# Designing a minibinder for a tail fiber assembly protein

The target is a tail fiber assembly protein from Morganellaceae, possibly a single domain of it: MQNIKNFSQYIPDSKQARKFIADFNVIYLKSEDGQDWYECQKRFNPDTIKVMYDFNNVIRSISGDISAFNPEGMSVAEVSNLPDSCDISGKWQYINGDIVLREYTKAELIAQAERRKKELLALASNNIAPLQDAVDLDEATLEEIERLKVWKKYRMQANRIDPTIAPDIEWPVRPV

The starting binder has 64 residues: RPSKMLKAILLGVKIENGKISLKLRFKEPDPDPDDVEDYLDRLRSHGYEPWFDDDGYLHAKQVN

Here is the predicted structure of the unmutated complex.
């Protein structure tokens, strides 16, 4: 299983390469360990899945055809299988032969928690508004009064969430 | 030569009937069509006939 790291542009020694550079502005890429991109493609098994990953090990491309990649500034590896739902959304990393979900930084986890808190508050307010109108008009059913109390408690609990302690957050249970 | 000449990545070189055949991909994924045509004219001026395949790869075969 190949894992060829950190391709960058170079000028090969061969006369043919220099001619193609001069005549057609062809660029050549070489890995960190000195492998030419065109030559090293032969070392990959045609039946494997190829992944291109960046400096942060984040998977940026997946293909069965290695020639589809432009690996400048990146690395290329092959694997036998992908995890279920593996994609190029930026959520997946190639680490030591394994494809894993990306570890989020503390700052990213806080931002996710802030977004979730905002969404829960908006959901609660949208459910409260018509129930409150029914109460204000003295037209609420007993069921509507009870649902209003439940949603108000949920909104209060959501408002008290501190996103800065992410991911150690106990989210309130959404009402039915 | 002016800085408008596109960069291409070499994907393949082979001999077909005594002629060089190249397979290339432009480094830029959506290049200016005028720059593409200039590149094709450059290939033609060096004795290559260029075409794009169905997958978008650039081929250039040496002709007499």
């Amino acid at each position: 299983m190949q894992n060829i790291k950190n391709f960058s542009q170079y000028i090969p020694d061969s006369k043919q390469a220099r001619k193609f550079i001069a005549d057609f502005n062809v660029i050549y890429l070489k890995s960190e360990d000195g492998q030419d991109w065109y030559e090293c493609q032969k070392r990959f098994n045609p039946d494997t899945i190829k992944v291109m990953y960046d400096f942060n090990n984040v998977i940026r491309s997946i293909s069965g055809d290695i020639s589809a990649f432009n690996p400048e500034g990146m690395s290329v590896a092959e694997v036998s299988n992908l995890p279920d739902s593996c994609d190029i959304s930026g959520k997946w990393q190639y680490i030591n032969g394994d494809i894993v979900l990306r570890e989020y930084t503390k700052a990213e986890l806080i931002a996710q928690a802030e977004r979730r808190k905002k969404e829960l508050l908006a959901l609660a307010s949208n459910n409260i508004a018509p129930l409150q109108d029914a109460v204000d008009l003295d037209e609420a059913t007993l069921e509507e009064i009870e649902r209003l109390k439940v949603w108000k408690k949920y909104r209060m609990q959501a408002n008290r969430i501190d996103p800065t302690i992410a991911p150690d957050i106990e989210w309130p249970v959404r009402p039915v | 030569r002016p800085s408008k000449m596109l960069k291409a990545i070499l994907l393949g070189v082979k001999i077909e009937n005594g002629k060089i055949s190249l397979k290339l991909r432009f480094k830029e994924p959506d290049p200016d069509p005028d720059d593409v045509e200039d590149y094709l004219d450059r290939l033609r001026s060096h004795g290559y006939e260029p075409w794009f395949d169905d997958d978008g790869y650039l081929h250039a075969k040496q002709v007499n």

The site includes the target's helical F20, A22, D23 and F24, the loop from N25 to Y28, and a second loop around N70. The binder's first strand pairs with the target backbone at N25 and I27, while its second strand and helix gather around target F24.

Every structure and change in affinity here is a computed estimate, and none has been checked by experiment. Each design adds mutations to the parent, the best design so far.

## Design 1: V63I

Q: Binder V63 sits in a loop at the C-terminus, with no lasting target contact. What does V63I do?

A: Predicted affinity is essentially unchanged, and the parent stays. I63 also makes no steady contact, so the extra carbon probably has nothing to act on.

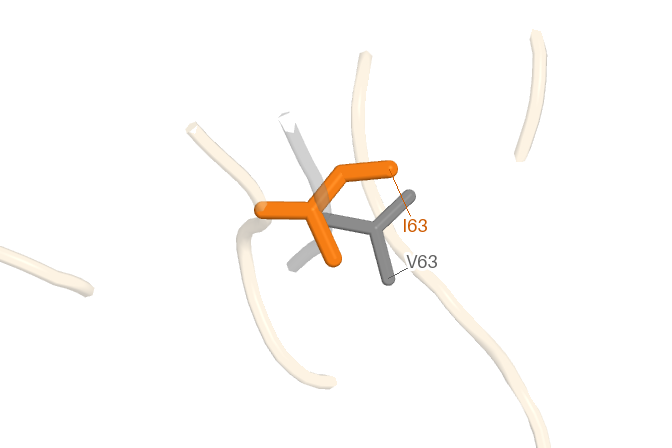
V63I, with the old side chain gray and the new one orange; target residues, blue in these close-ups, are too distant to appear. Here and below, any dashes link polar atoms that lie close in one sampled model; a bond that most other predictions lack is treated as absent in the text.

## Design 2: L22Y

Q: Binder L22, on the second strand, packs against target F20 and F24. How does L22Y fare?

A: It scores below the parent and is dropped. Y22 keeps F20 but loses F24, and new contacts from binder L10 to target I27 and binder V13 to target Y38 do not compensate. Leucine may fit between the two rings better than a long, rigid aromatic.

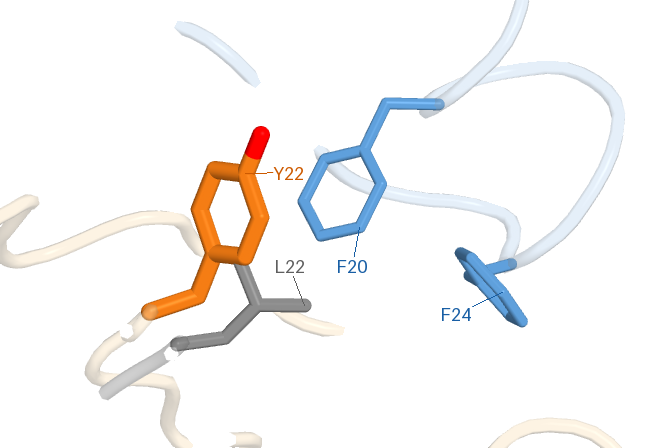
L22Y with target F20 and F24.

## Design 3: K23N

Q: Binder K23, also on the second strand, has no steady contact with the target. What follows from K23N?

A: Predicted affinity falls, so lysine stays. N23 makes no steady contact either, leaving the loss unexplained by the interface. Asparagine is generally a poor strand former, which could matter here.

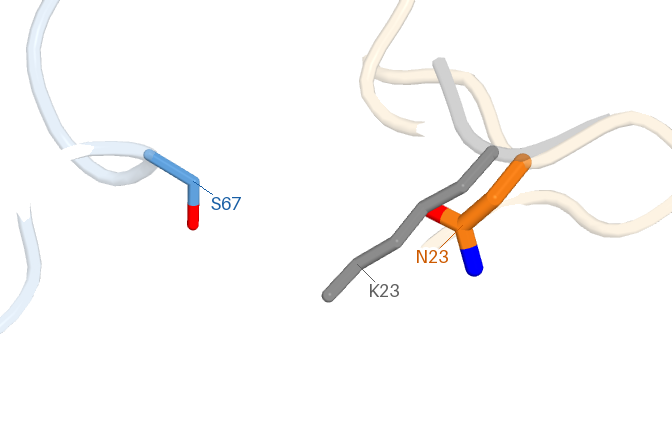
K23N with target S67.

## Design 4: I9M and R42K

Q: Binder I9, on the first strand, packs against target N70. In the binder's helix, R42 hydrogen-bonds to the backbone of target A22 and D23. What happens with I9M and R42K?

A: Predicted affinity increases, and this becomes the parent. M9 lies against target I27 and L29, while K42 trades the hydrogen bonds for packing on target F24. Binder L10 also gains target Y38, and binder V13 and I20 reach target F20. Broader hydrophobic contact is a plausible cause, though neither mutation can be credited alone.

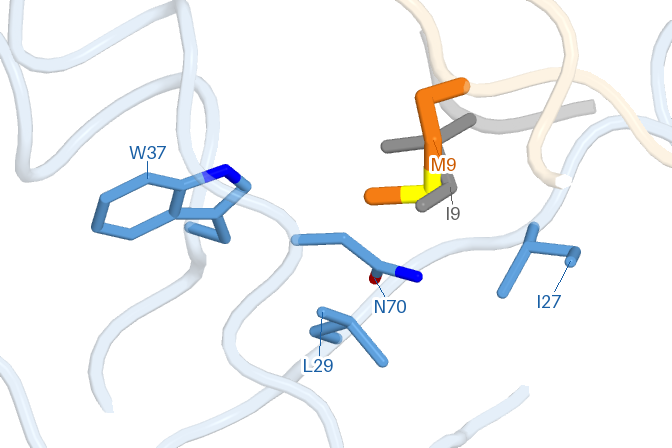
I9M with target I27, L29, W37 and N70.

## Design 5: M9L and L22F

Q: Binder M9 rests on target I27 and L29, and binder L22 on target F20 and F24. How do M9L and L22F compare?

A: The design scores below the parent and is set aside. L9 touches target L29, W37 and N70, and F22 keeps both rings. However, the recently gained contacts of binder L10, V13 and I20 disappear. Either side chain may shift how the binder's strands sit on the target.

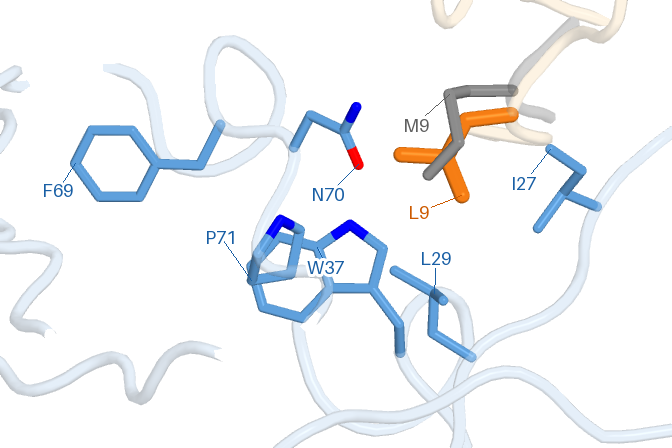
M9L with target I27, L29, W37, F69, N70 and P71.

## Design 6: D32E and Y48V

Q: Binder D32 is a loop residue with no steady target contact, while Y48, on the third strand, packs against target F24. What comes of D32E and Y48V?

A: Predicted affinity rises, and both mutations carry forward. E32 stays out of contact, and V48 still meets F24. Binder M9 gains target N70 and binder K42 gains target D23, while binder M5 loses target F24 and binder L10 loses target Y28. A compact, strand-friendly valine may let the binder settle differently, but its effect is not separated from that of D32E.

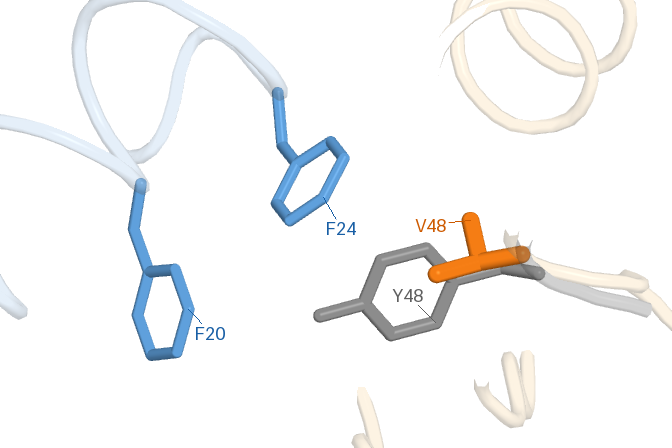
Y48V with target F20 and F24.

## Design 7: A8I and M9I

Q: Binder A8 forms backbone hydrogen bonds with target N25 and I27, and its neighbor M9 now touches target L29 and N70. What is the effect of A8I with M9I?

A: Predicted affinity decreases sharply, and the parent is retained. I8 preserves the backbone bonds and adds packing on target V26, while I9 touches target I27 and N70. These contacts do not account for so large a loss. Adjacent branched side chains might strain the paired strand.

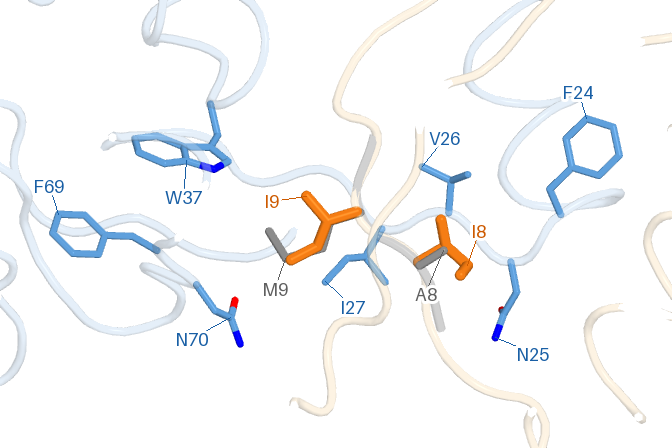
A8I and M9I with target F24, N25, V26, I27, W37, F69 and N70.

## Design 8: L6F and L11F

Q: Binder L6, in the opening loop, has a backbone hydrogen bond to target N25. Binder L11, on the first strand, only grazes target Y38 and S67. How does the pair L6F and L11F do?

A: It scores far below the parent and is discarded. The complex can no longer be modeled with confidence, so no new contacts can be read from it. One or both rings may be too bulky for this edge of the binder.

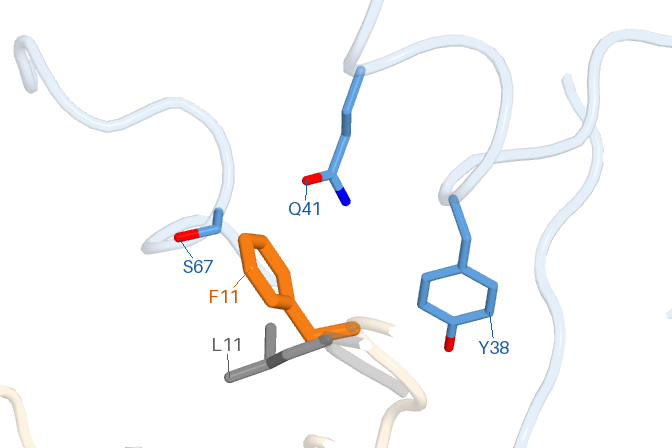
L11F with target Y38, Q41 and S67.

## Design 9: L24D and Y39W

Q: Binder L24, on the second strand, brushes target V26. Binder Y39, in the helix, packs on target F24 and hydrogen-bonds to its backbone. What do L24D and Y39W bring?

A: Predicted affinity falls steeply, with no reliable binding pose, and neither is kept. Aspartate puts a charge where leucine may support the binder's core, and tryptophan lacks tyrosine's hydroxyl and needs more room. Either could be responsible.

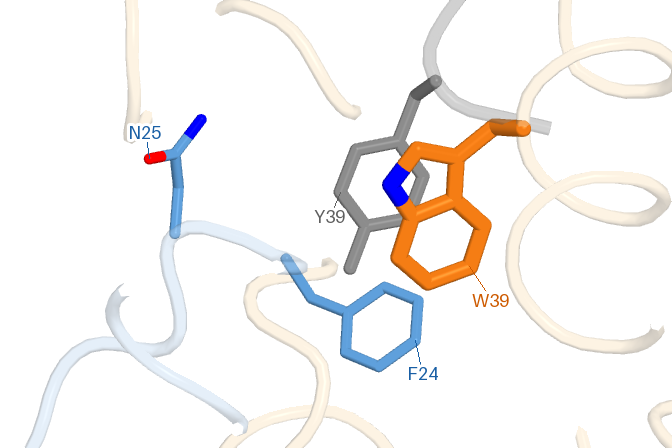
Y39W with target F24 and N25.

## Design 10: M9Y and K27V

Q: Binder M9 contacts target L29 and N70, and binder K27, in a loop, forms a salt bridge with target E72. Where do M9Y and K27V leave the design?

A: It scores below the parent, which stays. Y9 packs on target I27, L29 and N70, while V27 loses the salt bridge and only skims target I27 and N70. Binder M5 and L10 regain contacts, but binder K42 loses target D23 and binder V48 loses target F24. The larger ring may tilt the binder, although the two mutations cannot be disentangled.

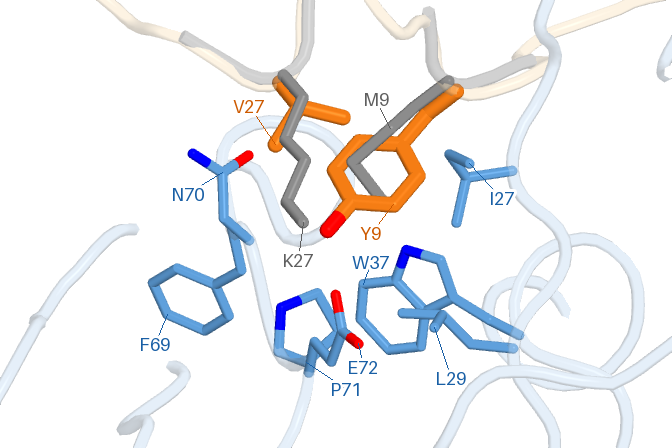
M9Y and K27V with target I27, L29, W37, F69, N70, P71 and E72.

## Design 11: K27A

Q: In the parent, binder K27 still pairs with target E72. What does K27A do on its own?

A: Predicted affinity increases, making this the new parent. The salt bridge is gone, but the backbone of A27 hydrogen-bonds to target N70, and binder R25 bonds to the backbone of target A68. An exposed salt bridge is often worth little, and a small side chain may let this loop approach more closely.

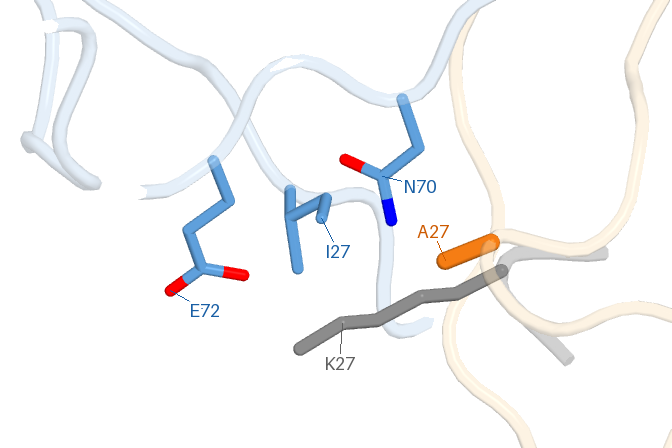
K27A with target I27, N70 and E72.

## Design 12: K7E and L24F

Q: Binder K7, just before the first strand, packs against target I27, and binder L24 lightly touches target V26. What results from K7E and L24F?

A: The design scores far below the parent and goes no further. E7 has no steady contact, while the binder's new F24 packs on the target's F24. Glutamate may be too short and polar to cover I27 as lysine's hydrocarbon stem does, or the added ring may disturb the fit.

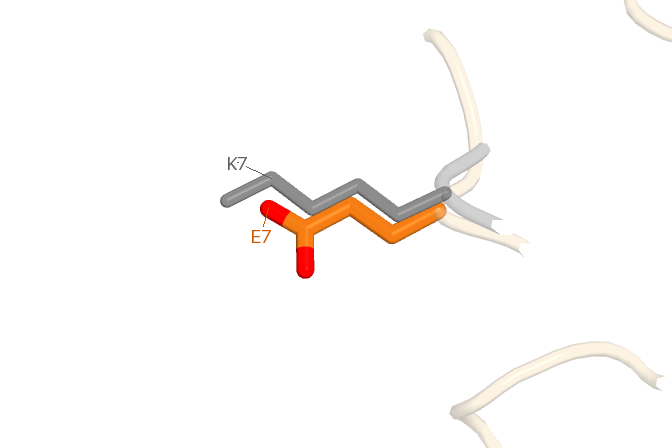
K7E, with the parent binder superimposed on the new pose and no target residue near enough to show.

## Design 13: N17D

Q: Binder N17 occupies a loop and makes no lasting target contact. How does N17D compare?

A: Predicted affinity holds about level, and the parent is unchanged. D17 also stays clear of the target, so its charge probably faces solvent.

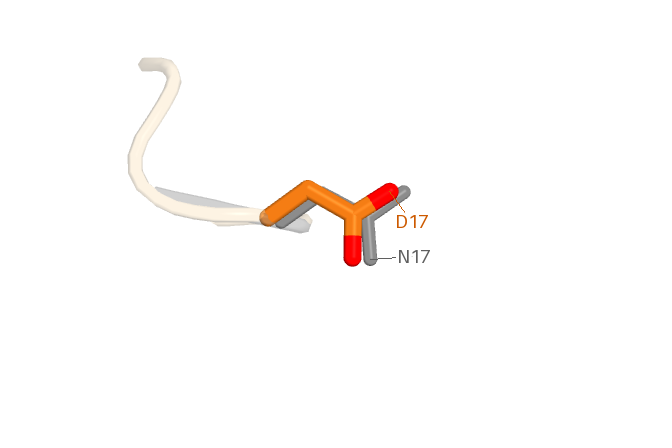
N17D, with no target residue close enough to draw.

## Design 14: K42V

Q: Binder K42 packs against target D23 from the helix. What happens with K42V?

A: It scores about even with the parent and is not adopted. V42 makes only glancing contact with D23, while binder M5 regains target F24. This suggests that lysine's positive charge contributes little, despite the nearby aspartate.

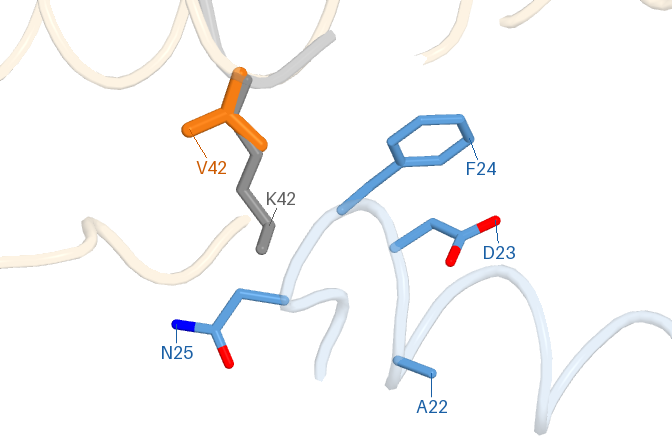
K42V with target A22, D23, F24 and N25.

## Design 15: L10M and D41N

Q: Binder L10, on the first strand, packs on target Y38, while D41, in the binder's helix, has no steady target contact. What is the outcome of L10M with D41N?

A: Predicted affinity stays much the same, so the parent remains. M10 touches target F20, V26, Y28 and Y38, with a backbone hydrogen bond to Y38, and N41 stays out of contact. Binder A60 gains target F24, but binder K42 loses target D23 and binder H46 loses target F24. The gains and losses may cancel.

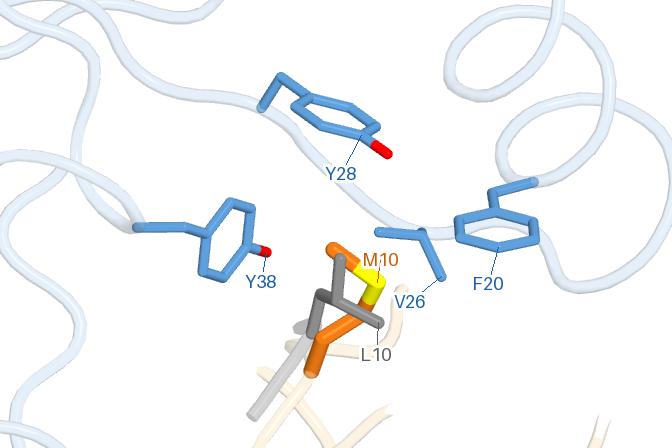
L10M with target F20, V26, Y28 and Y38.

## Design 16: L11Y

Q: Binder L11 sits at the fringe of target Y38 and S67. How does L11Y fare?

A: Predicted affinity decreases, and leucine stays. Y11 packs on target S67, and binder Y57 hydrogen-bonds to the same serine. Binder R25 exchanges its bond to the backbone of target A68 for a salt bridge with target D65. The ring may crowd this edge, in keeping with the earlier design containing L11F.

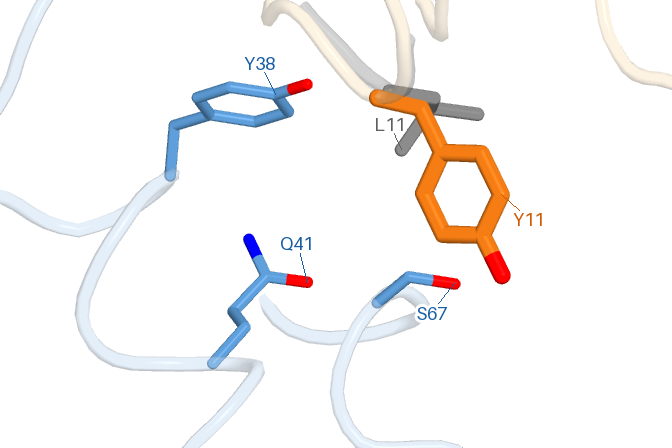
L11Y with target Y38, Q41 and S67.

## Design 17: K42Y and Y57K

Q: Binder K42 lies against target D23, and binder Y57, on the fourth strand, just reaches target D65. What do K42Y and Y57K do?

A: Predicted affinity rises, and the design replaces the parent. Y42 packs on target D23 and F24 and hydrogen-bonds to the backbone of target A22, while K57 makes no steady contact. Binder L10 also gains target F20, V26 and Y28. Tyrosine plausibly combines the backbone bonding of the original arginine with the packing of lysine, though Y57K may share the credit.

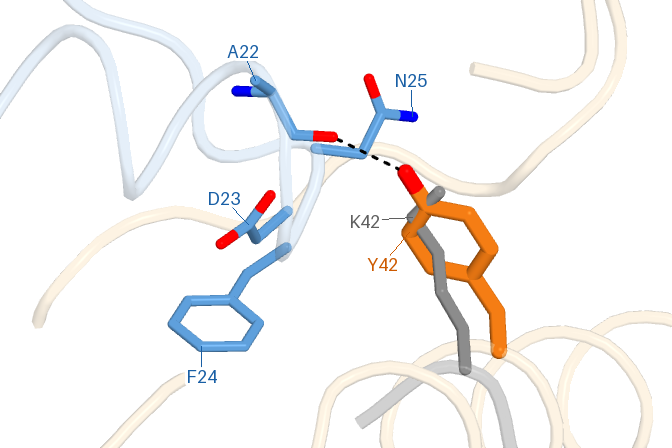
K42Y with target A22, D23, F24 and N25.

## The final design

Design 17 is the best overall, with a confidently modeled interface and a predicted affinity far above that of the start. It carries I9M, K27A, D32E, R42Y, Y48V and Y57K.

Its sequence is: RPSKMLKAMLLGVKIENGKISLKLRFAEPDPEPDDVEDYLDYLRSHGVEPWFDDDGKLHAKQVN

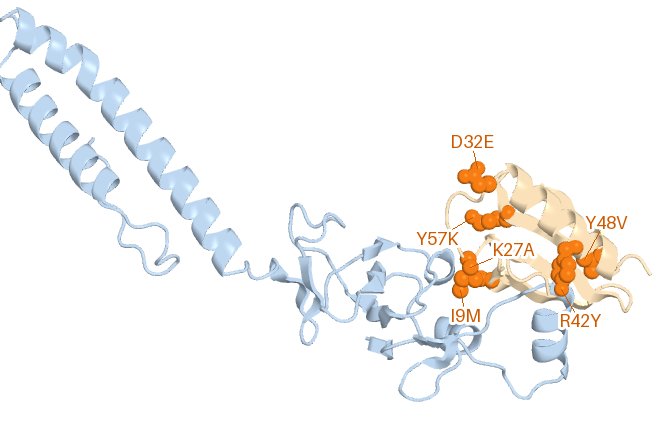
The final complex, with the target pale blue, the binder pale orange and side chains that differ from the start as orange spheres.

## What this target wants

The predictions favor a binder that pairs its backbone with target N25 and I27 and covers the neighboring hydrophobic surface. Binder M5, L6 and A8 supply the backbone bonds. Beside them, the favored side chains are a long lysine at position 7, a small alanine at 8 and a flexible methionine at 9, although these were only varied alongside other mutations. Leucine at 10 spans target F20, V26, Y28 and Y38, and methionine appears tolerated there.

Target F20 is covered by the aliphatic binder residues V13, I20 and L22. Target F24 is enclosed by binder L22, Y39, Y42, L43, H46 and V48, with the tyrosines offering both a ring for packing and a hydrogen bond to the target backbone. At the target's A68 to N70 stretch, the models prefer a small residue at binder position 27, with R25 bonding to the backbone, over a salt bridge to target E72.

The predictions argue against aromatic rings at binder positions 11 and 22, and against asparagine at 23. They also disfavor the pairs A8I with M9I, L6F with L11F, L24D with Y39W, K7E with L24F, and M9Y with K27V, without showing which partner is responsible. Conservative changes at positions 17 and 63 make little predicted difference.